The surface in question belongs to a bacterial metal-binding protein. It combines strands, short helices and loops, with nonpolar side chains lying among charged ones. The binder is a 78-residue minibinder built from two helices and a connecting loop.

Target sequence: MRIPFVEIPPEGIRCDISDVSWFPAHEVDRIGPLKATVFLQRKAARVLVSGSISVTFLFDCDRCLGRFELPSSLDFKLDVEFADPTSLAREHTCSHSEMDTMFVAEPVIDVHGILRQQVLLSVPEKKLCAEECRGLCMRCGADLNQGPCGCDRQEKITPFSVLKDLAKG

Starting binder sequence: SIPMIEMLQEVNARMQADLQARLDDVIAQAEELERQGKEESPEYQELRRQIAFLALQMLFVAEVVMTLIEREIERMNQ

Folding the sequences together gives this model.
Amino acid sequence: MRIPFVEIPPEGIRCDISDVSWFPAHEVDRIGPLKATVFLQRKAARVLVSGSISVTFLFDCDRCLGRFELPSSLDFKLDVEFADPTSLAREHTCSHSEMDTMFVAEPVIDVHGILRQQVLLSVPEKKLCAEECRGLCMRCGADLNQGPCGCDRQEKITPFSVLKDLAKG
Amino acid sequence: SIPMIEMLQEVNARMQADLQARLDDVIAQAEELERQGKEESPEYQELRRQIAFLALQMLFVAEVVMTLIEREIERMNQ
């Protein structure tokens, strides 16, 4: 879905995105409905892009490796600027501190590309199923959120057992 | 033209320096919140988002300028 700057009026246009094929399914999993709305407004040589995305992510927890759902509502505002060589030579970049600026090589809004980018930027660095997730036992791999494991097994790896193996070598 | 390519390279250097300075500032603010143990605060999460976005914009600006340089080189070879 590519919209030239010249087709975007100063009063703006609203796009309700029913197509879900733009979602970055190779990078992140989702479940259930995906909804997106975008508002495009031409501001001289720039386009203001604002939108919202409603999605439920599917992640593997970084501590216990359990699969969990994360319902998410993403809101964004971008000031998209066409990098025209004449304009670049004359202009100093002074954007508002509260608004992200995106540069493009063609005066065209790639709506699906922007939506895909916003989803990827929202993916948390740590993916935890709960704040208090206990994770896996380092010895047996048991999920400690399901209760204590039985890591009082008869034989444990100790400094003595390692030293014994090296002495026989 | 060669003067056009040189101008595009200078613009890229200026924009990269600008973005890098903003990125360094946001990183410093995020590091201060880490020292305070505020990694779960909304302020910290917003700084992390800004870091990711600024880093991405540095890549996009380089790609945009490179595209313009490549087009100019092709124009010169015709």
């Amino acid at each position: 879905m590519r919209i030239p700057f010249v087709e975007i009026p100063p009063e703006g246009i609203r796009c309700d995105i029913s197509d879900v094929s733009w979602f970055p399914a190779h990078e992140v999993d989702r479940i259930g409905p995906l909804k997106a709305t975008v508002f495009l407004q031409r501001k001289a040589a720039r386009v203001l892009v604002s939108g919202s995305i409603s999605v439920t992510f599917l992640f593997d927890c970084d501590r216990c490796l359990g699969r969990f759902e994360l319902p998410s509502s993403l809101d964004f505002k971008l000031d998209v600027e066409f990098a025209d060589p004449t304009s670049l030579a004359r202009e100093h970049t002074c954007s508002h501190s509260e608004m992200d600026t995106m540069f493009v090589a063609e005066p065209v809004i790639d709506v699906h590309g922007i939506l895909r980018q916003q989803v990827l930027l929202s993916v948390p660095e740590k993916k935890l199923c709960a704040e208090e997730c206990r994770g896996l036992c380092m010895r047996c791999g048991a999920d400690l959120n399901q209760g204590p494991c039985g890591c009082d097994r008869q034989e444990k790896i100790t400094p003595f057992s390692v030293l014994k193996d090296l002495a026989k070598g | 033209s060669i003067p056009m390519i040189e101008m595009l390279q200078e613009v890229n250097a200026r924009m990269q320096a600008d973005l890098q300075a903003r990125l360094d500032d946001v990183i410093a603010q995020a590091e201060e919140l880490e020292r305070q143990g505020k990694e779960e605060s909304p302020e910290y999460q917003e700084l992390r988002r800004q870091i990711a976005f600024l880093a991405l914009q540095m890549l996009f600006v380089a790609e945009v300028v490179m595209t313009l340089i490549e087009r100019e080189i092709e124009r010169m070879n015709q």

Every structure and outcome here comes from prediction, and none has been measured at the bench. Each step makes a substitution in the parent sequence, meaning the best design so far, and is judged against it. The first parent is the starting binder, which the model cannot place on the target with confidence.

The model says that F53L, in the binder's second helix, weakens the interface. Leucine keeps the position nonpolar but gives up the broad aromatic ring. Neither version has a trustworthy pose, so no particular contact can be blamed, and F53 stays.

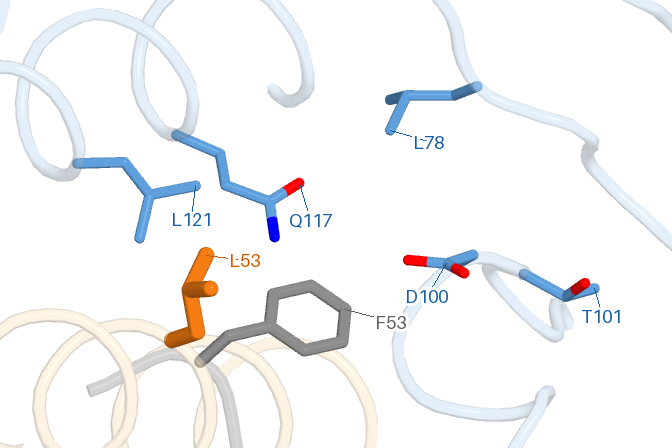
F53L is shown with target L78, D100, T101, Q117 and L121, with the old side chain in gray, the new one in orange and target residues in blue. The close-ups each come from a single predicted structure, whose polar contacts are dashed; the text counts only contacts that most of the models share.

Introducing Q57L, a turn further along that helix, lowers the predicted affinity. A side chain that can form hydrogen bonds becomes a purely nonpolar one. With the placement still uncertain, the cause is unclear, and the parent keeps its glutamine.

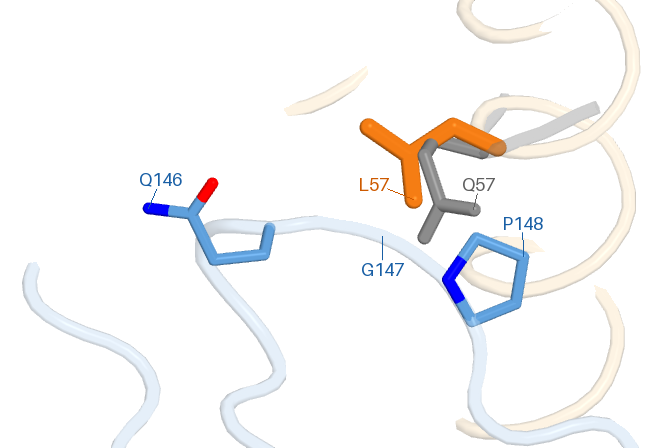
Q57L is shown near target Q146, G147 and P148, with the old binder laid onto the new pose.

F53H disfavors binding in the prediction and is dropped. Histidine offers a smaller, more polar ring, and again no reliable pose emerges. Since leucine also falls short, this position may need both the size and the nonpolar character of phenylalanine.

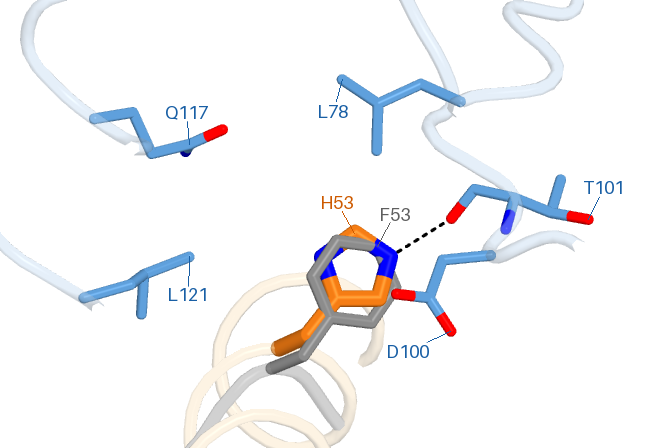
F53H is shown with target L78, D100, T101, Q117 and L121.

The computed outcome of R71A is a loss of binding. Alanine removes a long, positively charged side chain near the end of the second helix. There are no dependable contacts to interpret, and R71 is retained.

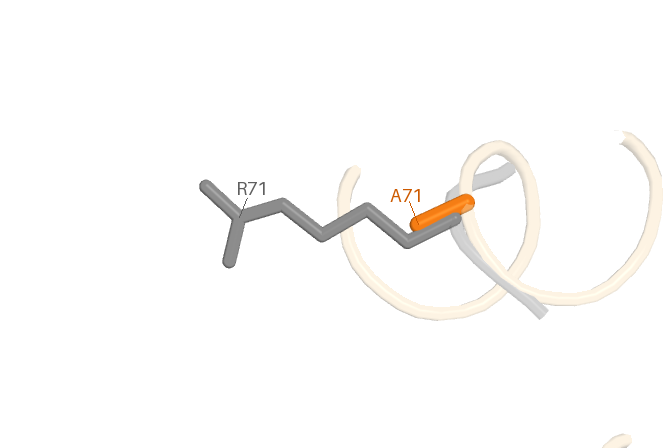
R71A is shown with the old binder laid onto the new pose and no target residue close enough to draw.

R14K, in the first helix, is probably a neutral change, according to the model. Lysine preserves the positive charge and much of the reach of arginine. The binder's placement remains unresolved, and the parent sequence is unchanged.

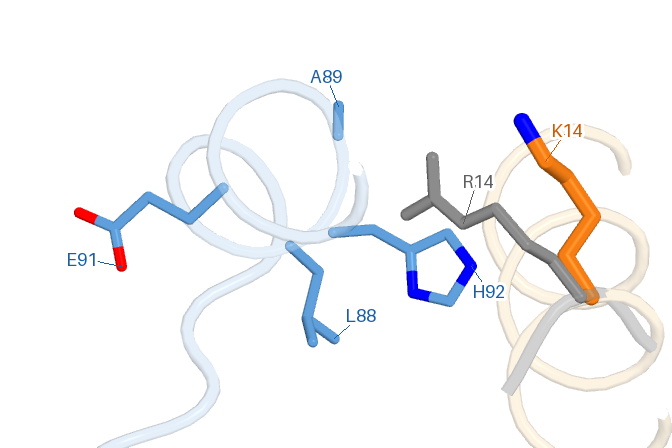
R14K is shown with target L88, A89, E91 and H92.

From what the model says, E40F likely enhances binding. The binder now has a confident pose, in which the new phenylalanine in its loop rests against target L128. Replacing a charged carboxylate with a nonpolar ring plausibly gives the loop a foothold on that leucine. E40F enters the parent sequence, and contacts can now be compared from step to step.

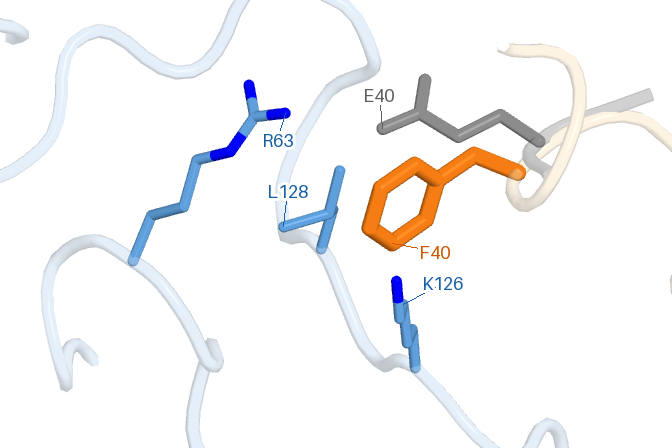
E40F is shown with target R63, K126 and L128, with the old binder laid onto the new pose.

The model has R49N weakening the interface severely. In the parent, R49 of the second helix forms a salt bridge with target D100 and lies against L121. Arginine suits this spot because it carries a charged tip on a long, partly nonpolar stem. Asparagine is short and neutral, and with it the binder loses its confident pose altogether. R49 therefore looks like an anchor, and it stays.

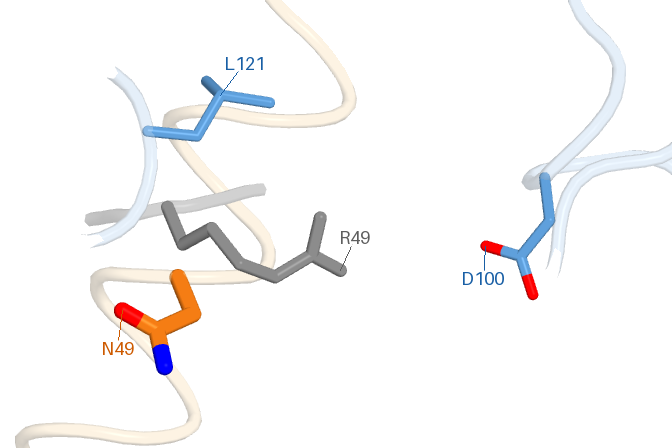
R49N is shown with target D100 and L121.

Introducing R48H, right next door, raises the predicted affinity. Binder R48 makes a salt bridge with target E125, whereas histidine simply packs against that glutamate. A compact ring may fit here better than a long, flexible chain, though the contacts alone do not explain the gain. Salt bridges evidently differ in what they are worth, even at adjacent positions. R48H is carried forward.

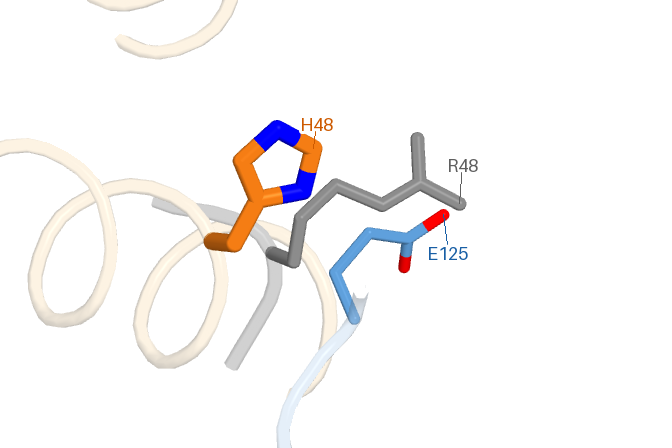
R48H is shown with target E125.

R71F, toward the end of the second helix, is predicted to disfavor binding. The arginine pairs with target E106, while the phenylalanine only grazes it, and binder Q57 also loses its packing on target M102. Alanine and phenylalanine differ greatly in size, yet both do worse here, which suggests that the positive charge matters. The parent keeps R71.

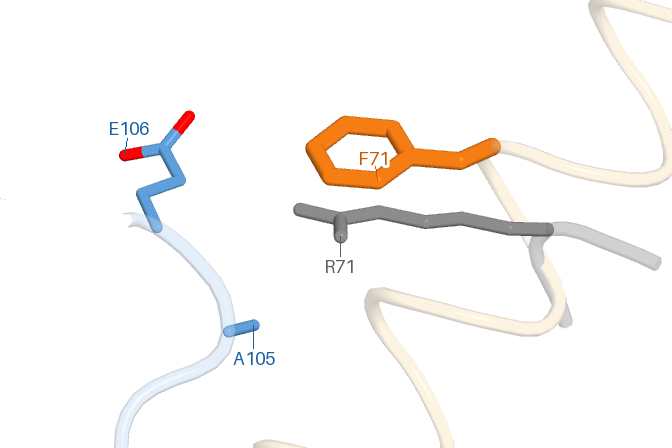
R71F is shown with target A105 and E106.

The outcome of R22F, in the first helix, is a predicted loss of binding. Locally it looks attractive: the arginine only brushes target S97, while the ring settles against H96 and M99. Elsewhere, binder L56 gains contact with target L121, and Q57 trades packing on M102 for a hydrogen bond to the T101 backbone. But binder L68 leaves target P85, and the salt bridge from R49 to D100 breaks. That last loss may well outweigh the new packing. R22F is set aside.

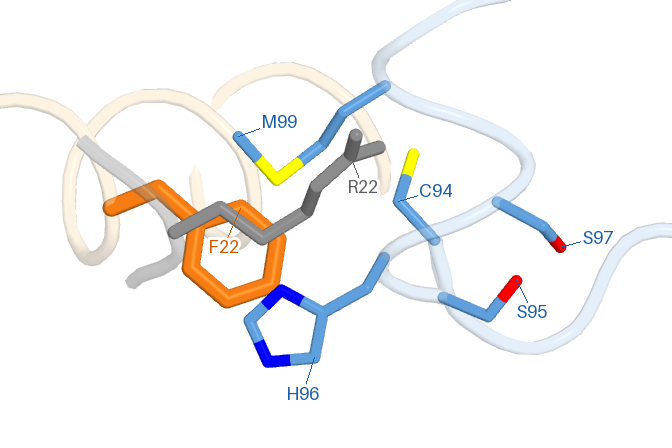
R22F is shown with target C94, S95, H96, S97 and M99.

L8Q, earlier in the first helix, probably makes a worse binder, by the model's estimate. Both side chains touch target P85, but a polar amide is a less natural partner for the nonpolar proline ring. Binder M7 also slips off target A89, and Q57 off M102, hinting at a looser fit overall. L8 remains.

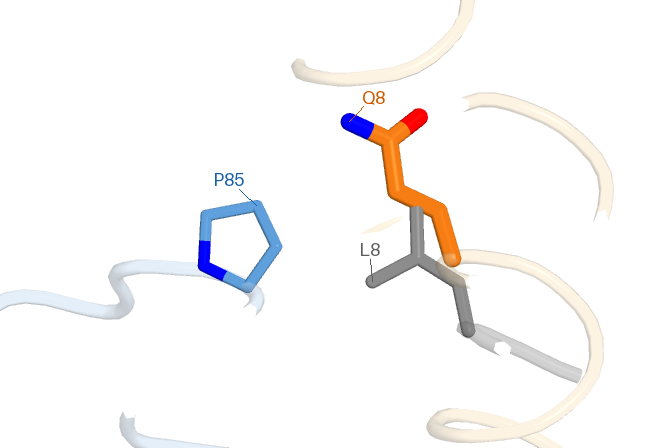
L8Q is shown with target P85.

Going by the prediction, M15G likely diminishes binding. The methionine reaches from the first helix to target L88 and F103, while glycine makes only a glancing contact with C94. Removing the side chain gives up that nonpolar packing, and glycine's flexibility may also unsettle the helix. The parent keeps M15.

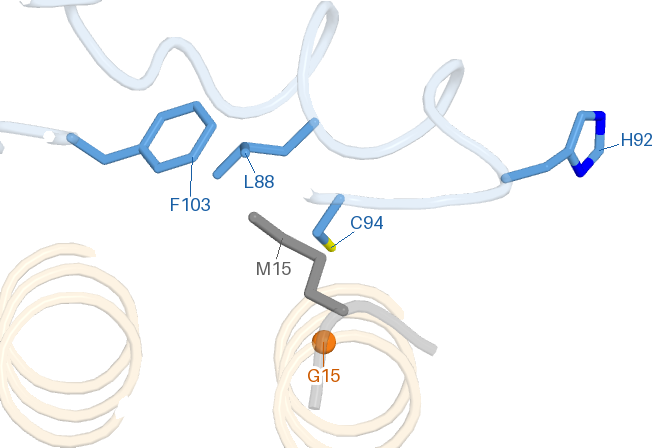
M15G is shown with target L88, H92, C94 and F103.

The model says that F60N, in the second helix, strengthens the interface. The phenylalanine packs on target M102. Asparagine keeps that contact, adds one with F103 and forms a hydrogen bond to the F103 backbone. Nearby, binder F53 and L56 come to rest on M102, while Q57 leaves it to bond with the backbone of T101. These target residues lie in a strand, whose available backbone groups are good partners for side-chain amides. The smaller residue probably lets the helix sit more snugly along it. F60N joins the parent sequence.

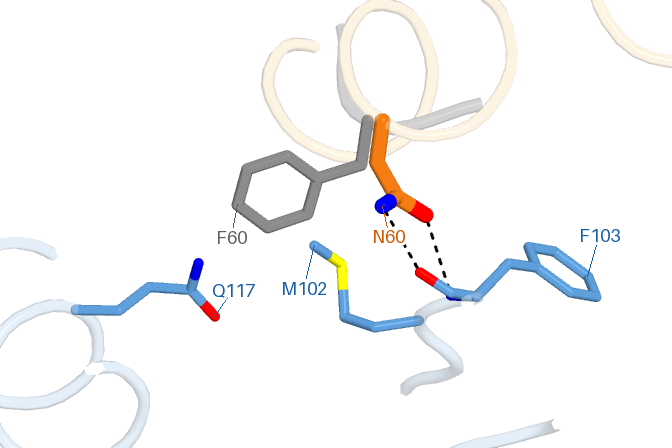
F60N is shown with target M102, F103 and Q117.

Introducing L56V leaves the predicted affinity about where it was. Leucine lies against target M102 and Q117, while the shorter valine just reaches Q117. Binder Q57 picks up M102 and L68 picks up A83, but M7 and L8 lose P85, and F40 loses R63. The gains and losses may roughly cancel. With no clear advantage to valine, L56 stays.

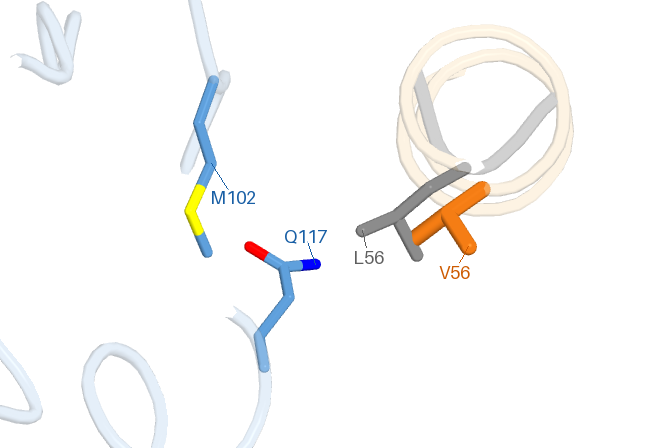
L56V is shown with target M102 and Q117.

L8F has a roughly neutral influence on computed binding. The ring keeps leucine's contact with target P85 and extends to L88. Binder M7 shifts from P85 to L88, M4 loses P85, and Q57 gains M102 as F53 loses it, so the packing seems mostly redistributed. Taken with L8Q, this suggests that position 8 prefers a nonpolar residue but gains little from extra bulk. The parent keeps L8.

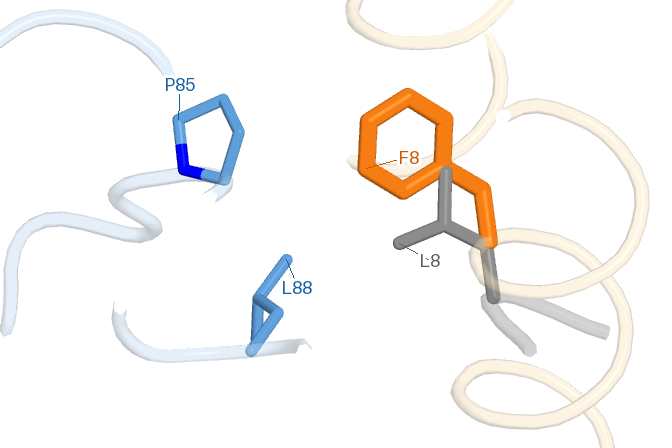
L8F is shown with target P85 and L88.

The outcome of A52K, in the second helix, is a predicted gain in binding. Alanine scarcely reaches target L121. Lysine lays its stem against that leucine and forms hydrogen bonds to the backbone of L120, L121 and V123, where a target helix gives way to a loop. Backbone carbonyls at the end of a helix often lack partners, so the positive amino group probably acts as a cap. A52K is carried forward.

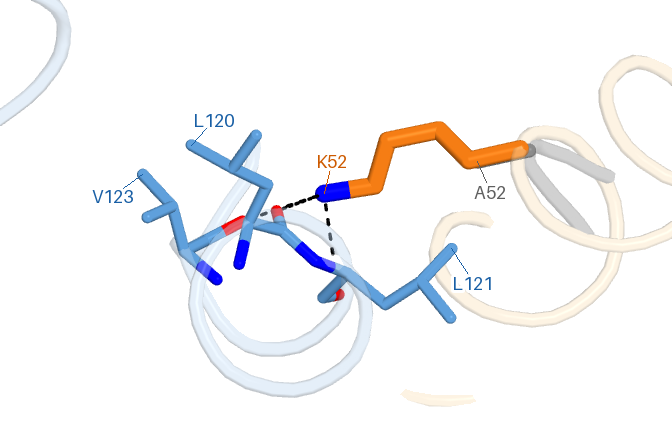
A52K is shown with target L120, L121 and V123.

L68G, further along the second helix, is probably a worse binder in the model's view. Leucine packs on target A83, whereas glycine hardly touches P85. Binder M15 gains L88 and F53 gains T101, but M4 loses P85, N60 loses M102, and the hydrogen bond from Q57 moves from the T101 backbone to that of F103. As with M15G, lost packing and a more flexible helix are both plausible causes. L68 is retained.

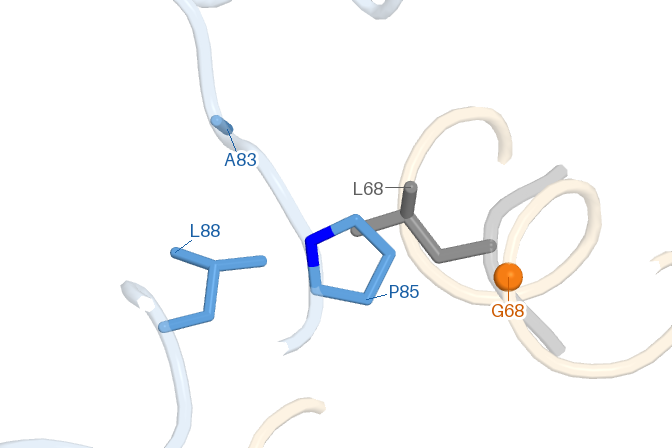
L68G is shown with target A83, P85 and L88.

The best design overall is thus E40F/R48H/A52K/F60N. Its predicted binding is far better than that of the starting binder, and its interface is modelled with confidence.

Final binder sequence: SIPMIEMLQEVNARMQADLQARLDDVIAQAEELERQGKEFSPEYQELHRQIKFLALQMLNVAEVVMTLIEREIERMNQ

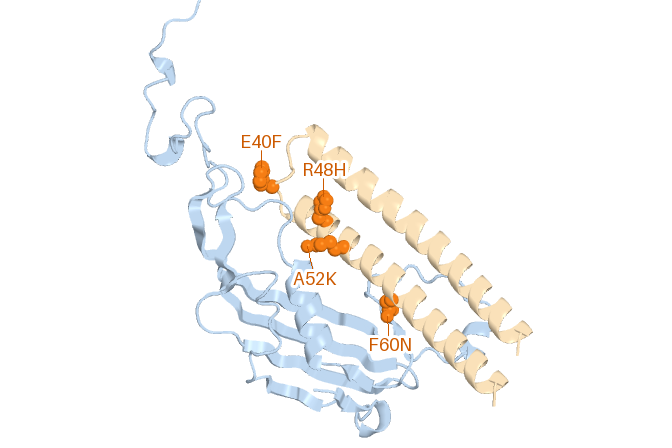
The final complex is shown with the target in pale blue, the binder in pale orange and the side chains that differ from the start as orange spheres.

The predictions favor a binder whose second helix carries most of the interface, running along the target strand from T101 to V104. Facing that strand, amides at binder positions 57 and 60 bond to the backbone, with nonpolar V61 and V64 packing alongside. A phenylalanine at 53 nestles among target L78, D100, M102 and L121. Long, positive side chains are favored at three places: R49 for target D100, K52 for the backbone from L120 to V123, and R71 for E106. Opposite target E125, histidine at 48 is preferred to arginine.

Around this core, the predictions favor nonpolar support: binder F40 against target R63, K126 and L128, M15 on F103, L68 on A83, and M4 and V11 on P85 and L88. Position 8 accepts leucine or phenylalanine, and position 56 leucine or valine. The changes to avoid are removing the charge at 49 or 71, replacing the phenylalanine at 53 with something smaller, putting glycine at 15 or 68, making position 8 polar, and adding peripheral packing, as at 22, that comes at the expense of the salt bridge to target D100.